# Swaps in an antibody against a dodecin domain-containing protein

The target was a dodecin domain-containing protein from a Bacillota bacterium.

Target sequence: MTVVKIIELLGESNTSWEDAVKNAVKSASSTVDNITGVEVLNMTAGVHDGDLTEYKANVQVAFAVKGTTER

Starting antibody Fv, numbered sequentially along each chain: VH: QVQLQQSGSELVRPGASVKLSCKASGYTFTDYYMHWVKQRPGQGLEWIGTIDIEYDITYYDEKFKNKATLTVDTSSSTAFMQLSSLTSEDSAVYFCTRSEDTYSFVDGFDYWGQGTLVTVSA VL: QAVVTQESALTTSPGETVTLTCRSSTGAVLRRNYANWVQEKPDHFFTGLIGDTTNRLPGVPARFSGSLIGHKAALTITGAQTEDESVYFCALLFGLTLVFGGGTKLTVL

This is the structural model for those sequences.
Amino acid sequence: MTVVKIIELLGESNTSWEDAVKNAVKSASSTVDNITGVEVLNMTAGVHDGDLTEYKANVQVAFAVKGTTER
Amino acid sequence: QVQLQQSGSELVRPGASVKLSCKASGYTFTDYYMHWVKQRPGQGLEWIGTIDIEYDITYYDEKFKNKATLTVDTSSSTAFMQLSSLTSEDSAVYFCTRSEDTYSFVDGFDYWGQGTLVTVSA
Amino acid sequence: QAVVTQESALTTSPGETVTLTCRSSTGAVLRRNYANWVQEKPDHFFTGLIGDTTNRLPGVPARFSGSLIGHKAALTITGAQTEDESVYFCALLFGLTLVFGGGTKLTVL
Repeated sequence: MTVVKIIELLGESNTSWEDAVKNAVKSASSTVDNITGVEVLNMTAGVHDGDLTEYKANVQVAFAVKGTTER
Repeated sequence: QVQLQQSGSELVRPGASVKLSCKASGYTFTDYYMHWVKQRPGQGLEWIGTIDIEYDITYYDEKFKNKATLTVDTSSSTAFMQLSSLTSEDSAVYFCTRSEDTYSFVDGFDYWGQGTLVTVSA
Repeated sequence: QAVVTQESALTTSPGETVTLTCRSSTGAVLRRNYANWVQEKPDHFFTGLIGDTTNRLPGVPARFSGSLIGHKAALTITGAQTEDESVYFCALLFGLTLVFGGGTKLTVL
């Protein structure tokens, strides 16, 4: 039986919110297999001299896992 | 009553491997993440990795990916950490600690084991 | 790799309010860095205090509280007691990597 597990994490970037999301997914993918989707919960950034910086995206990453009876 | 009981101290030679254990009691073992943490004198704490016991998924700090292997035996409610290719830098006290299995992978380290001293000596 | 920084030592007196801070090298600490606070008493006796930035763990005295203050995670002890003399560690999550601070030695005189 396949179950979808959700894990929540914060992605960061000096470039953009899209890059922050990609970094979060990349970080998760180095550890877990079968990522099926991502939901962006919120986006934040720092402001310096009127310019956006320090982009952060809080995301939930979904991935497929085997059910607990396979232990 | 929740307890995490760790195995006894280890004196080992460089290049060897050691397998530490953390036996859980007083709760449903598979409902919690188990974390492993290293403490060297003067170095504070270092997170080694975490195992999602329910799904047998392991998360490691990059520094420990080739050093530590986390496993469990659910029939005995025991978590294990194997350390390989030991060097003097692996001499430390190692702790297990749990957190509730939520979306937040690390939401509260409420109970800790007593620690296992590993000494790597020529 | 992110670095998490805490005060190395702080001194307070019984009955005083003291705040310990937890700073990230990557910028402001957010709610979603899931700040955790842990107390170490002598002989490696560790106890969790706070999870998810503000959530006091079961059995933890009400004088302990967690918050975000000035872009840092903070542990506040309102009305410090002599038994609160300990080392306090914070931990922050960056991606799927958990990073501990160096610990703050709190002395209560």

All structures and binding outcomes here were computed, and none was measured.

## Heavy-chain aspartate 56 to glutamine

This CDR-H2 mutant was predicted to bind about as strongly as the starting design, which remained the running best. Neither could be placed reliably on the target, so contacts offered no explanation.

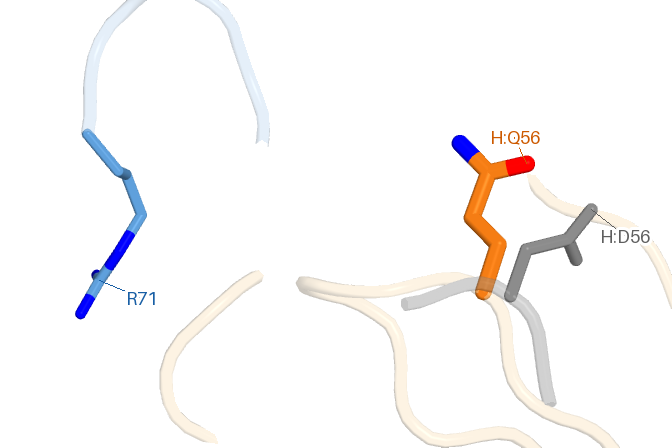
Heavy-chain aspartate 56 to glutamine with target Arg71, showing the old side chain gray, the new orange and target residues blue. Here and below, any dashes link polar atoms that lie close in one sampled model; the text follows the consensus of the predictions, so the two can differ.

## Light-chain glycine 27 to lysine and alanine 28 to arginine

These CDR-L1 swaps seemed to help predicted binding, and the mutant became the running best. A credible pose emerged: Lys27 formed a salt bridge with target Glu12, while Arg28 formed one with target Glu54 and hydrogen-bonded to the backbone there. Long, positive side chains probably suited this acidic patch, though neither swap was tested alone.

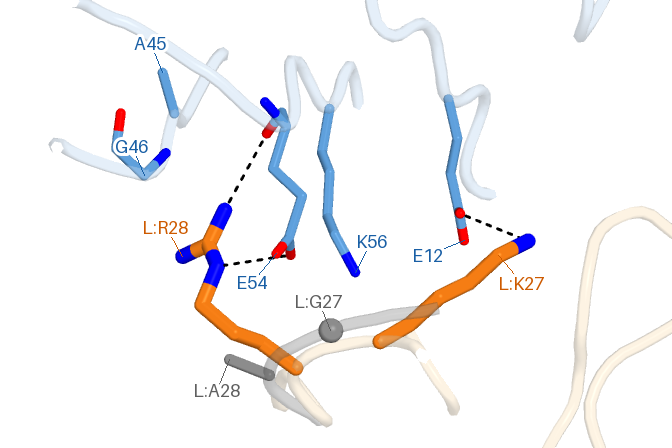
Light-chain glycine 27 to lysine and alanine 28 to arginine, with target Glu12, Glu54 and Lys56.

## Heavy-chain aspartate 52 to tyrosine; light-chain arginine 28 to lysine and leucine 96 to phenylalanine

By the model's reckoning, this mutant was a far weaker binder than the running best, and its pose became uncertain. Heavy-chain Asp52 had paired with target Lys5, light-chain Arg28 had held target Glu54, and light-chain Leu96, in CDR-L3, had nestled against target Ile7, Leu9 and Ala28. Lost charge, shorter reach or added bulk could each have been responsible.

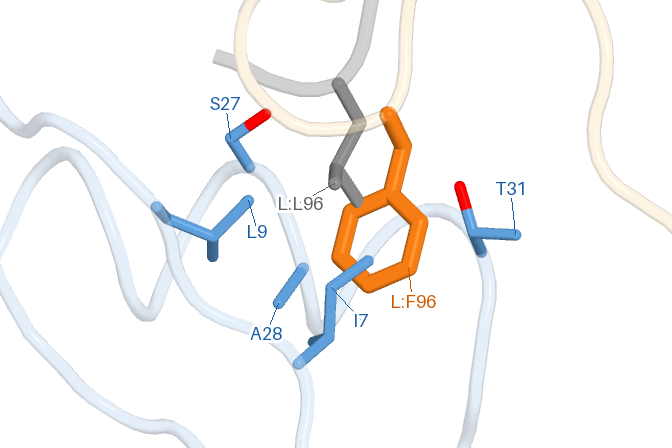
Light-chain leucine 96 to phenylalanine, with target Ile7, Leu9 and Ala28.

## Heavy-chain aspartate 52 to tyrosine, glutamate 54 to histidine and tyrosine 103 to methionine

Introduced into the running best, these swaps produced a large predicted loss and no dependable pose. Glu54 had touched target Thr68, while Tyr103 in CDR-H3 had rested against target Ile6 and Gln60 and bonded backbone to backbone with target Glu8. Sharing Tyr52 with the previous mutant suggested, without proving, that Asp52's salt bridge mattered.

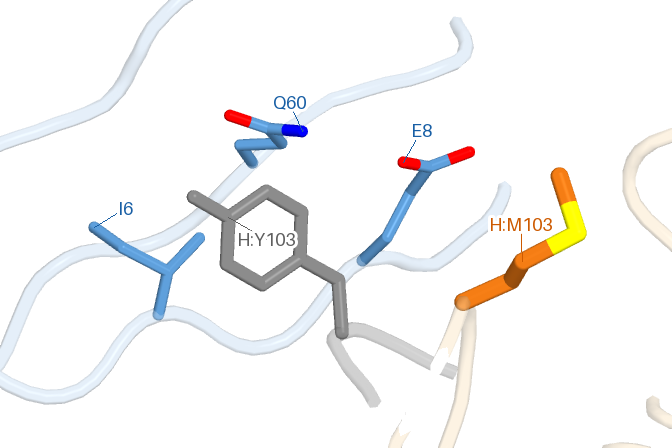
Heavy-chain tyrosine 103 to methionine, laid onto the earlier pose, with target Ile6, Glu8 and Gln60.

## Light-chain arginine 32 to glycine

The model suggested that this mutant may well bind more tightly, and it became the running best. Arg32 had formed a salt bridge with target Glu8 and leaned on target Asn58; glycine merely grazed target Leu10. However, heavy-chain Tyr103 now lay against target Glu8, and light-chain Arg28 against target Ala45 and Lys56. Removing bulk perhaps let the loops settle closer, outweighing the lost salt bridge.

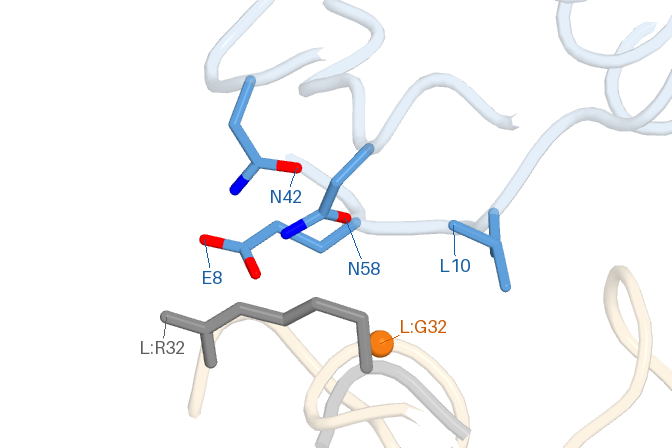
Light-chain arginine 32 to glycine, with target Glu8, Leu10 and Asn58.

## Heavy-chain tyrosine 59 to tryptophan; light-chain glycine 32 to aspartate and asparagine 33 to serine

This mutant greatly underperformed the running best in predicted binding and had no reliable pose. Heavy-chain Tyr59 had covered target Ile7, Thr31 and Val32, while both light-chain residues had skimmed target Leu10. Tryptophan may have been too large, or aspartate repelled by target Glu8; the effects could not be separated.

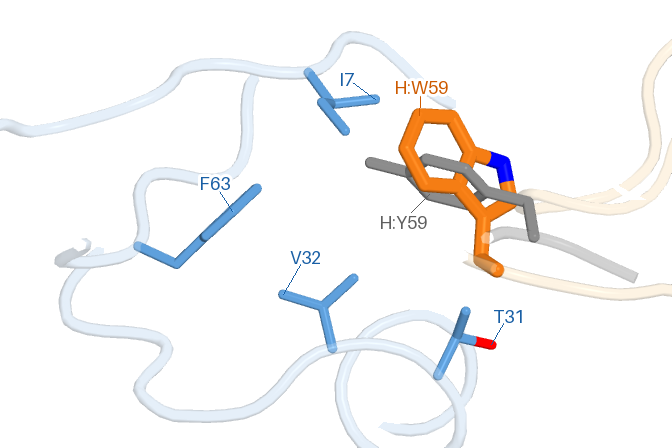
Heavy-chain tyrosine 59 to tryptophan, with target Ile7, Thr31 and Val32.

## Heavy-chain isoleucine 53 to glutamine and glutamate 54 to arginine; light-chain arginine 28 to phenylalanine

This mutant was predicted to bind less strongly than the running best. The heavy-chain positions had little contact before or after. Light-chain Phe28 kept the backbone hydrogen bond to target Lys56 but lost arginine's packing and its bonds to target Glu54. That seemed the likeliest cause, since an uncharged ring cannot pair with a carboxylate.

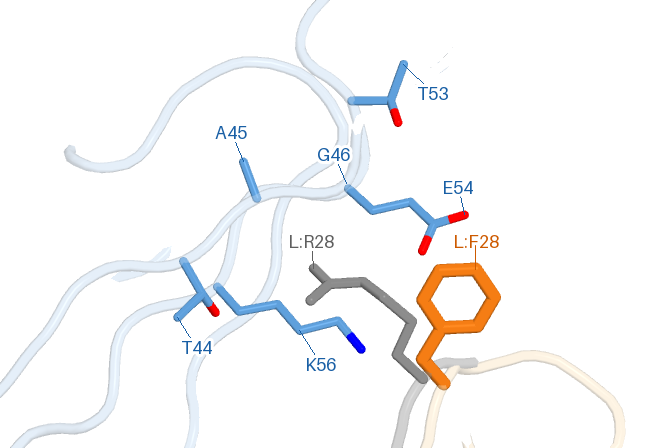
Light-chain arginine 28 to phenylalanine, with target Ala45, Glu54 and Lys56.

## Heavy-chain tyrosine 33 to methionine

This CDR-H1 swap seemed to hurt predicted binding. Tyrosine had hydrogen-bonded to target Lys5, whereas methionine, lacking the ring and hydroxyl, made no lasting contact. Light-chain Arg28 also came close to the like charge of target Lys56, possibly adding to the loss.

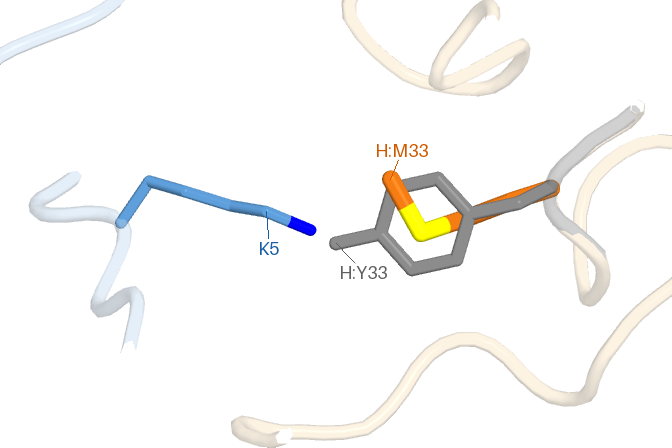
Heavy-chain tyrosine 33 to methionine, with target Lys5.

## Light-chain threonine 26 to arginine

By the model's reckoning, this mutant was a far stronger binder, and it became the running best. Threonine had only brushed target Glu54. Arginine took over the salt bridge to target Glu12 from light-chain Lys27 and made a backbone hydrogen bond to target Lys56. Along the same loop, Lys27 now rested on target Glu54, Arg28 hydrogen-bonded to target Thr44, and Leu30 met target Leu10. One swap had apparently seated the whole loop better.

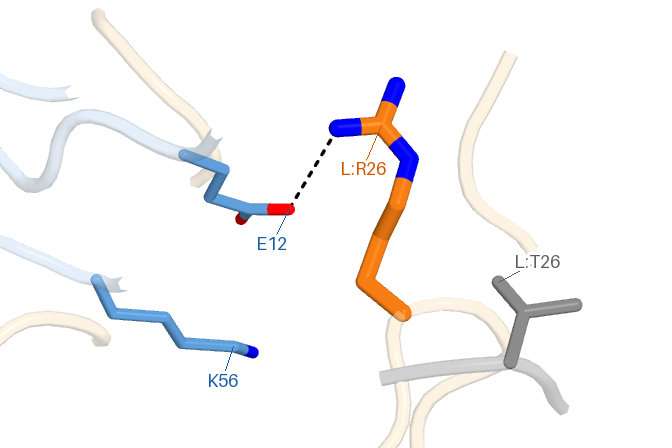
Light-chain threonine 26 to arginine, the old binder laid onto the new pose, with target Glu12 and Lys56.

## Light-chain asparagine 33 to aspartate

Introduced into the running best, this swap produced a predicted loss in binding. Asparagine had lightly touched target Leu10; aspartate put a negative charge near target Glu12, and light-chain Leu30 lost its contact with target Leu10. With the shape almost unchanged, repulsion was the probable cause.

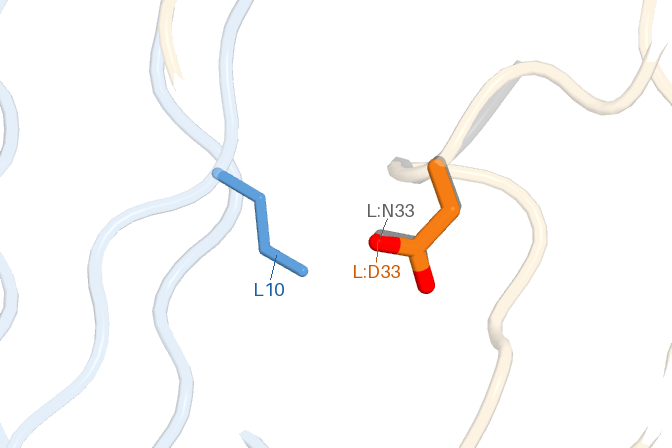
Light-chain asparagine 33 to aspartate, with target Leu10.

## Heavy-chain aspartate 56 to glycine and serine 104 to arginine; light-chain leucine 30 to valine

The model suggested that this mutant may well bind more tightly, and all three swaps entered the running best. Heavy-chain position 56 still made no stable contact, while heavy-chain Arg104, unlike serine, just reached target Glu8. Light-chain Val30 retained leucine's contacts with target Leu10 and Lys56. Light-chain Tyr34 gained a hydrogen bond to target Asn58, although heavy-chain Tyr33 lost its bond to target Lys5. No single swap could be credited.

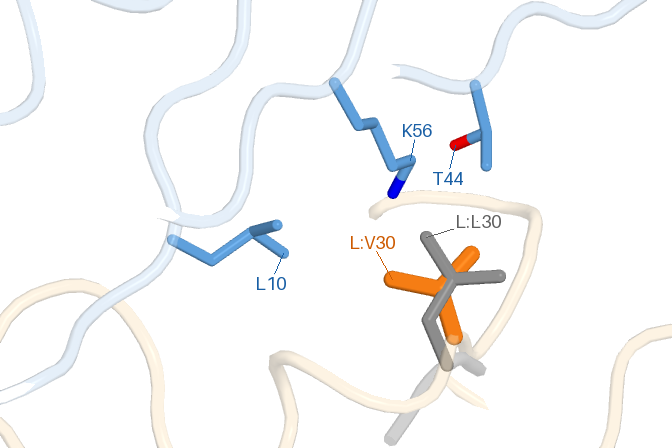
Light-chain leucine 30 to valine, with target Leu10 and Lys56.

## Heavy-chain tyrosine 59 to phenylalanine and phenylalanine 105 to methionine; light-chain asparagine 33 to methionine

This mutant underperformed the running best in predicted binding. Both heavy-chain replacements kept their contacts around target Ile7, light-chain Met33 pressed closer to target Leu10, and heavy-chain Arg104 gained a salt bridge with target Glu8. Light-chain Arg28 lost its backbone bond to target Lys56, but overall the contacts explained the result poorly.

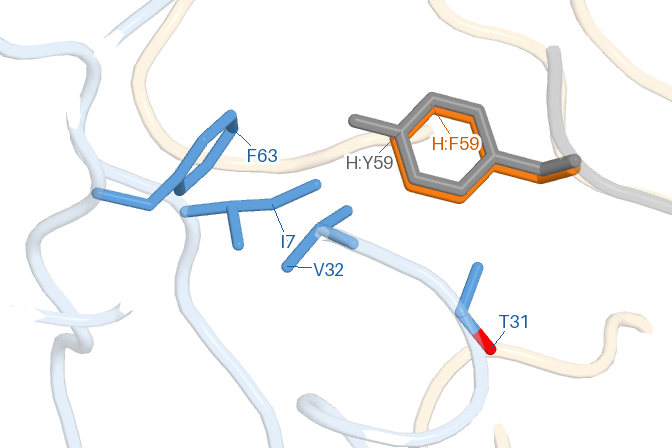
Heavy-chain tyrosine 59 to phenylalanine, with target Ile7, Thr31 and Val32.

## Heavy-chain tyrosine 33 to glutamine; light-chain arginine 28 to glutamine

This mutant was predicted to bind less strongly than the running best. Heavy-chain Gln33 lost tyrosine's light touch on target Lys5 and Ile7. Light-chain Arg28 had stretched across target Thr44, Ala45 and Gly46 and paired with target Glu54; glutamine kept only the backbone bond to target Lys56. Polarity apparently could not replace length and charge, though either swap may have contributed.

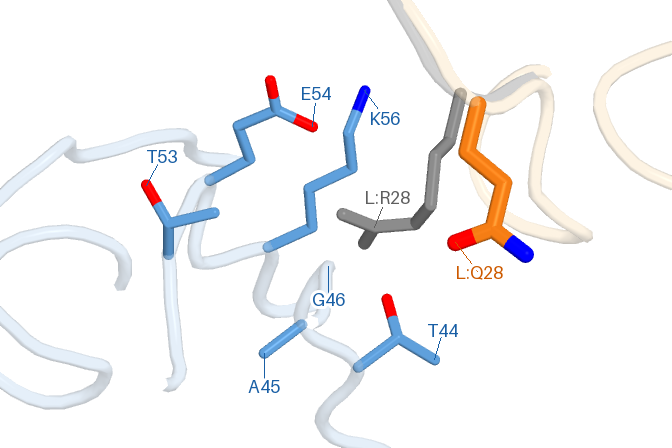
Light-chain arginine 28 to glutamine, with target Thr44, Ala45, Gly46, Glu54 and Lys56.

## Heavy-chain threonine 102 to phenylalanine; light-chain tyrosine 34 to phenylalanine

These swaps seemed to hurt predicted binding badly. Without its hydroxyl, light-chain Phe34 still lay against target Glu8 but could not hydrogen-bond to it or to target Asn58. Heavy-chain Phe102 lost threonine's slight contact with target Ile6. Its neighbors also let go: Asp101 lost a salt bridge to target Lys5, and Tyr103 its backbone bond to target Glu8. Either disturbance could have been costly.

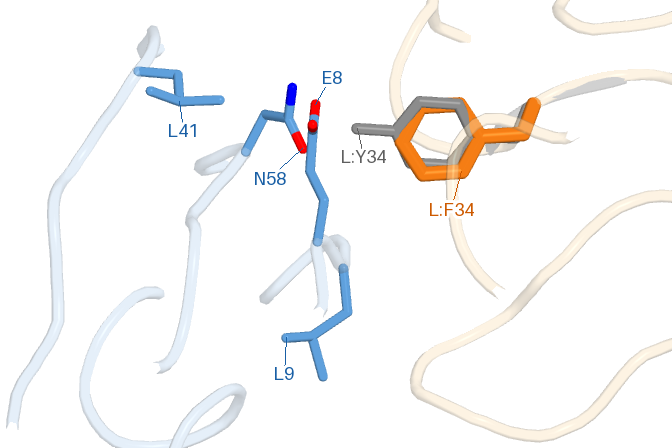
Light-chain tyrosine 34 to phenylalanine, with target Glu8 and Asn58.

## Heavy-chain phenylalanine 105 to tyrosine; light-chain arginine 28 to alanine and tyrosine 34 to arginine

By the model's reckoning, this mutant was far weaker than the running best. Heavy-chain Tyr105 stayed against target Ile7. Light-chain Arg34 formed a salt bridge with target Glu8 and still hydrogen-bonded to target Asn58, but light-chain Ala28 retained only its backbone bond. The new charge pair apparently could not offset what was removed.

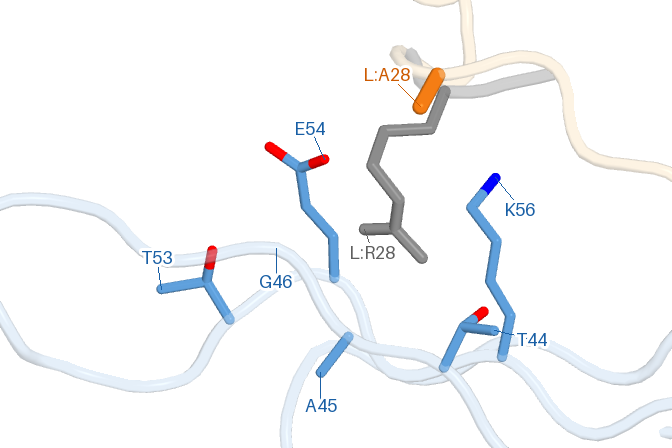
Light-chain arginine 28 to alanine, with target Thr44, Glu54 and Lys56.

## Heavy-chain phenylalanine 105 to isoleucine

Introduced into the running best, this swap produced essentially no change in predicted binding and was not kept. Isoleucine met target Ile7 as phenylalanine had, suggesting that a hydrophobic side chain sufficed without a ring. A new salt bridge from heavy-chain Arg104 to target Glu8 brought no net benefit.

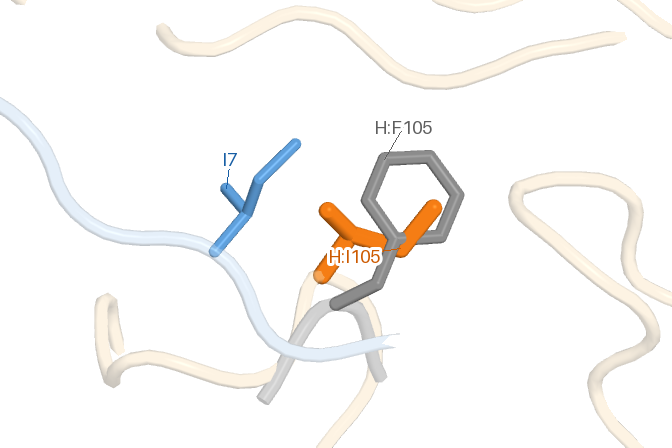
Heavy-chain phenylalanine 105 to isoleucine, with target Ile7.

## Light-chain arginine 28 to alanine and tyrosine 34 to arginine

The model suggested that this mutant may well bind far less tightly than the running best, so this pair was damaging even without heavy-chain Tyr105. Ala28 again lost arginine's side-chain contacts. Arg34 paired with target Glu8 but missed target Asn58, and light-chain Arg26 released target Glu12 and Lys56, hinting that the loop's contacts depended on one another.

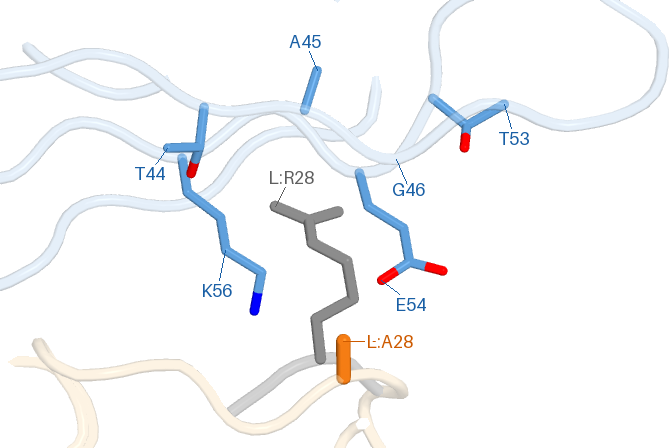
Light-chain arginine 28 to alanine, with target Ala45, Glu54 and Lys56.

## Heavy-chain threonine 30 to aspartate; light-chain leucine 96 to threonine

This mutant underperformed the running best in predicted binding. Heavy-chain position 30 had no lasting contact in either form. Light-chain Leu96 had fitted against target Ile7, Leu9 and Ala28, whereas the smaller, polar threonine only skimmed that patch, and heavy-chain Phe105 lost target Ile7. Poorer hydrophobic packing was the likely cause.

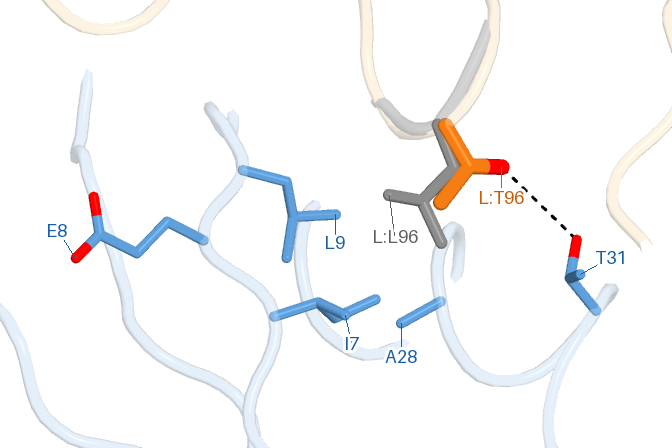
Light-chain leucine 96 to threonine, with target Ile7, Leu9 and Ala28.

## The overall best design and the target's preferences

The best design carried light-chain Arg26, Lys27, Arg28, Val30 and Gly32 with heavy-chain Gly56 and Arg104. It had a confidently modelled interface and was predicted to bind far better than the start.

Final sequence: VH: QVQLQQSGSELVRPGASVKLSCKASGYTFTDYYMHWVKQRPGQGLEWIGTIDIEYGITYYDEKFKNKATLTVDTSSSTAFMQLSSLTSEDSAVYFCTRSEDTYRFVDGFDYWGQGTLVTVSA VL: QAVVTQESALTTSPGETVTLTCRSSRKRVVRGNYANWVQEKPDHFFTGLIGDTTNRLPGVPARFSGSLIGHKAALTITGAQTEDESVYFCALLFGLTLVFGGGTKLTVL

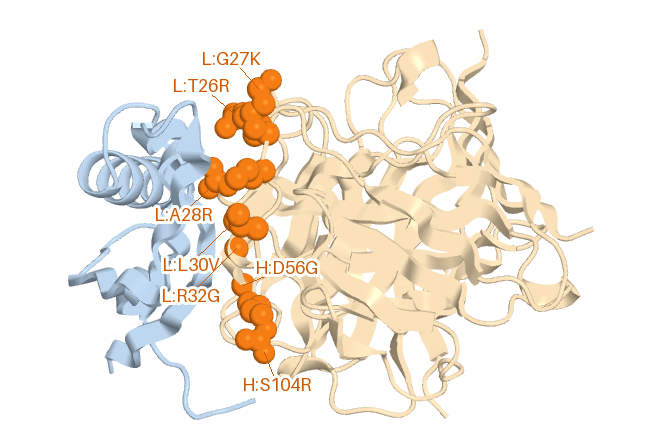
The final complex, target pale blue and binder pale orange, with side chains differing from the start as orange spheres.

The predictions favored long, positive side chains at light-chain positions 26 to 28, facing target Glu12 and Glu54, especially arginine at 26 and 28. Nearby on the light chain, they favored glycine at 32 and a Tyr34 whose hydroxyl reached target Glu8 and Asn58.

Around target Ile7, they favored hydrophobic cover from light-chain Leu96, heavy-chain Tyr59 and either phenylalanine or isoleucine at heavy-chain 105. On the heavy chain, Asp52 and Asp101 supplied negative partners for target Lys5, Tyr103 bonded to the backbone of target Glu8, and Tyr55 and Ile57 covered target Val65 and Phe63, respectively.

The predictions disfavored negative charge at light-chain 33, methionine at heavy-chain 33, and mutants that replaced light-chain Arg28, Tyr34 or Leu96 or heavy-chain Asp52, although those four were only ever replaced alongside other swaps. A salt bridge to target Glu8 did not reliably improve predicted binding.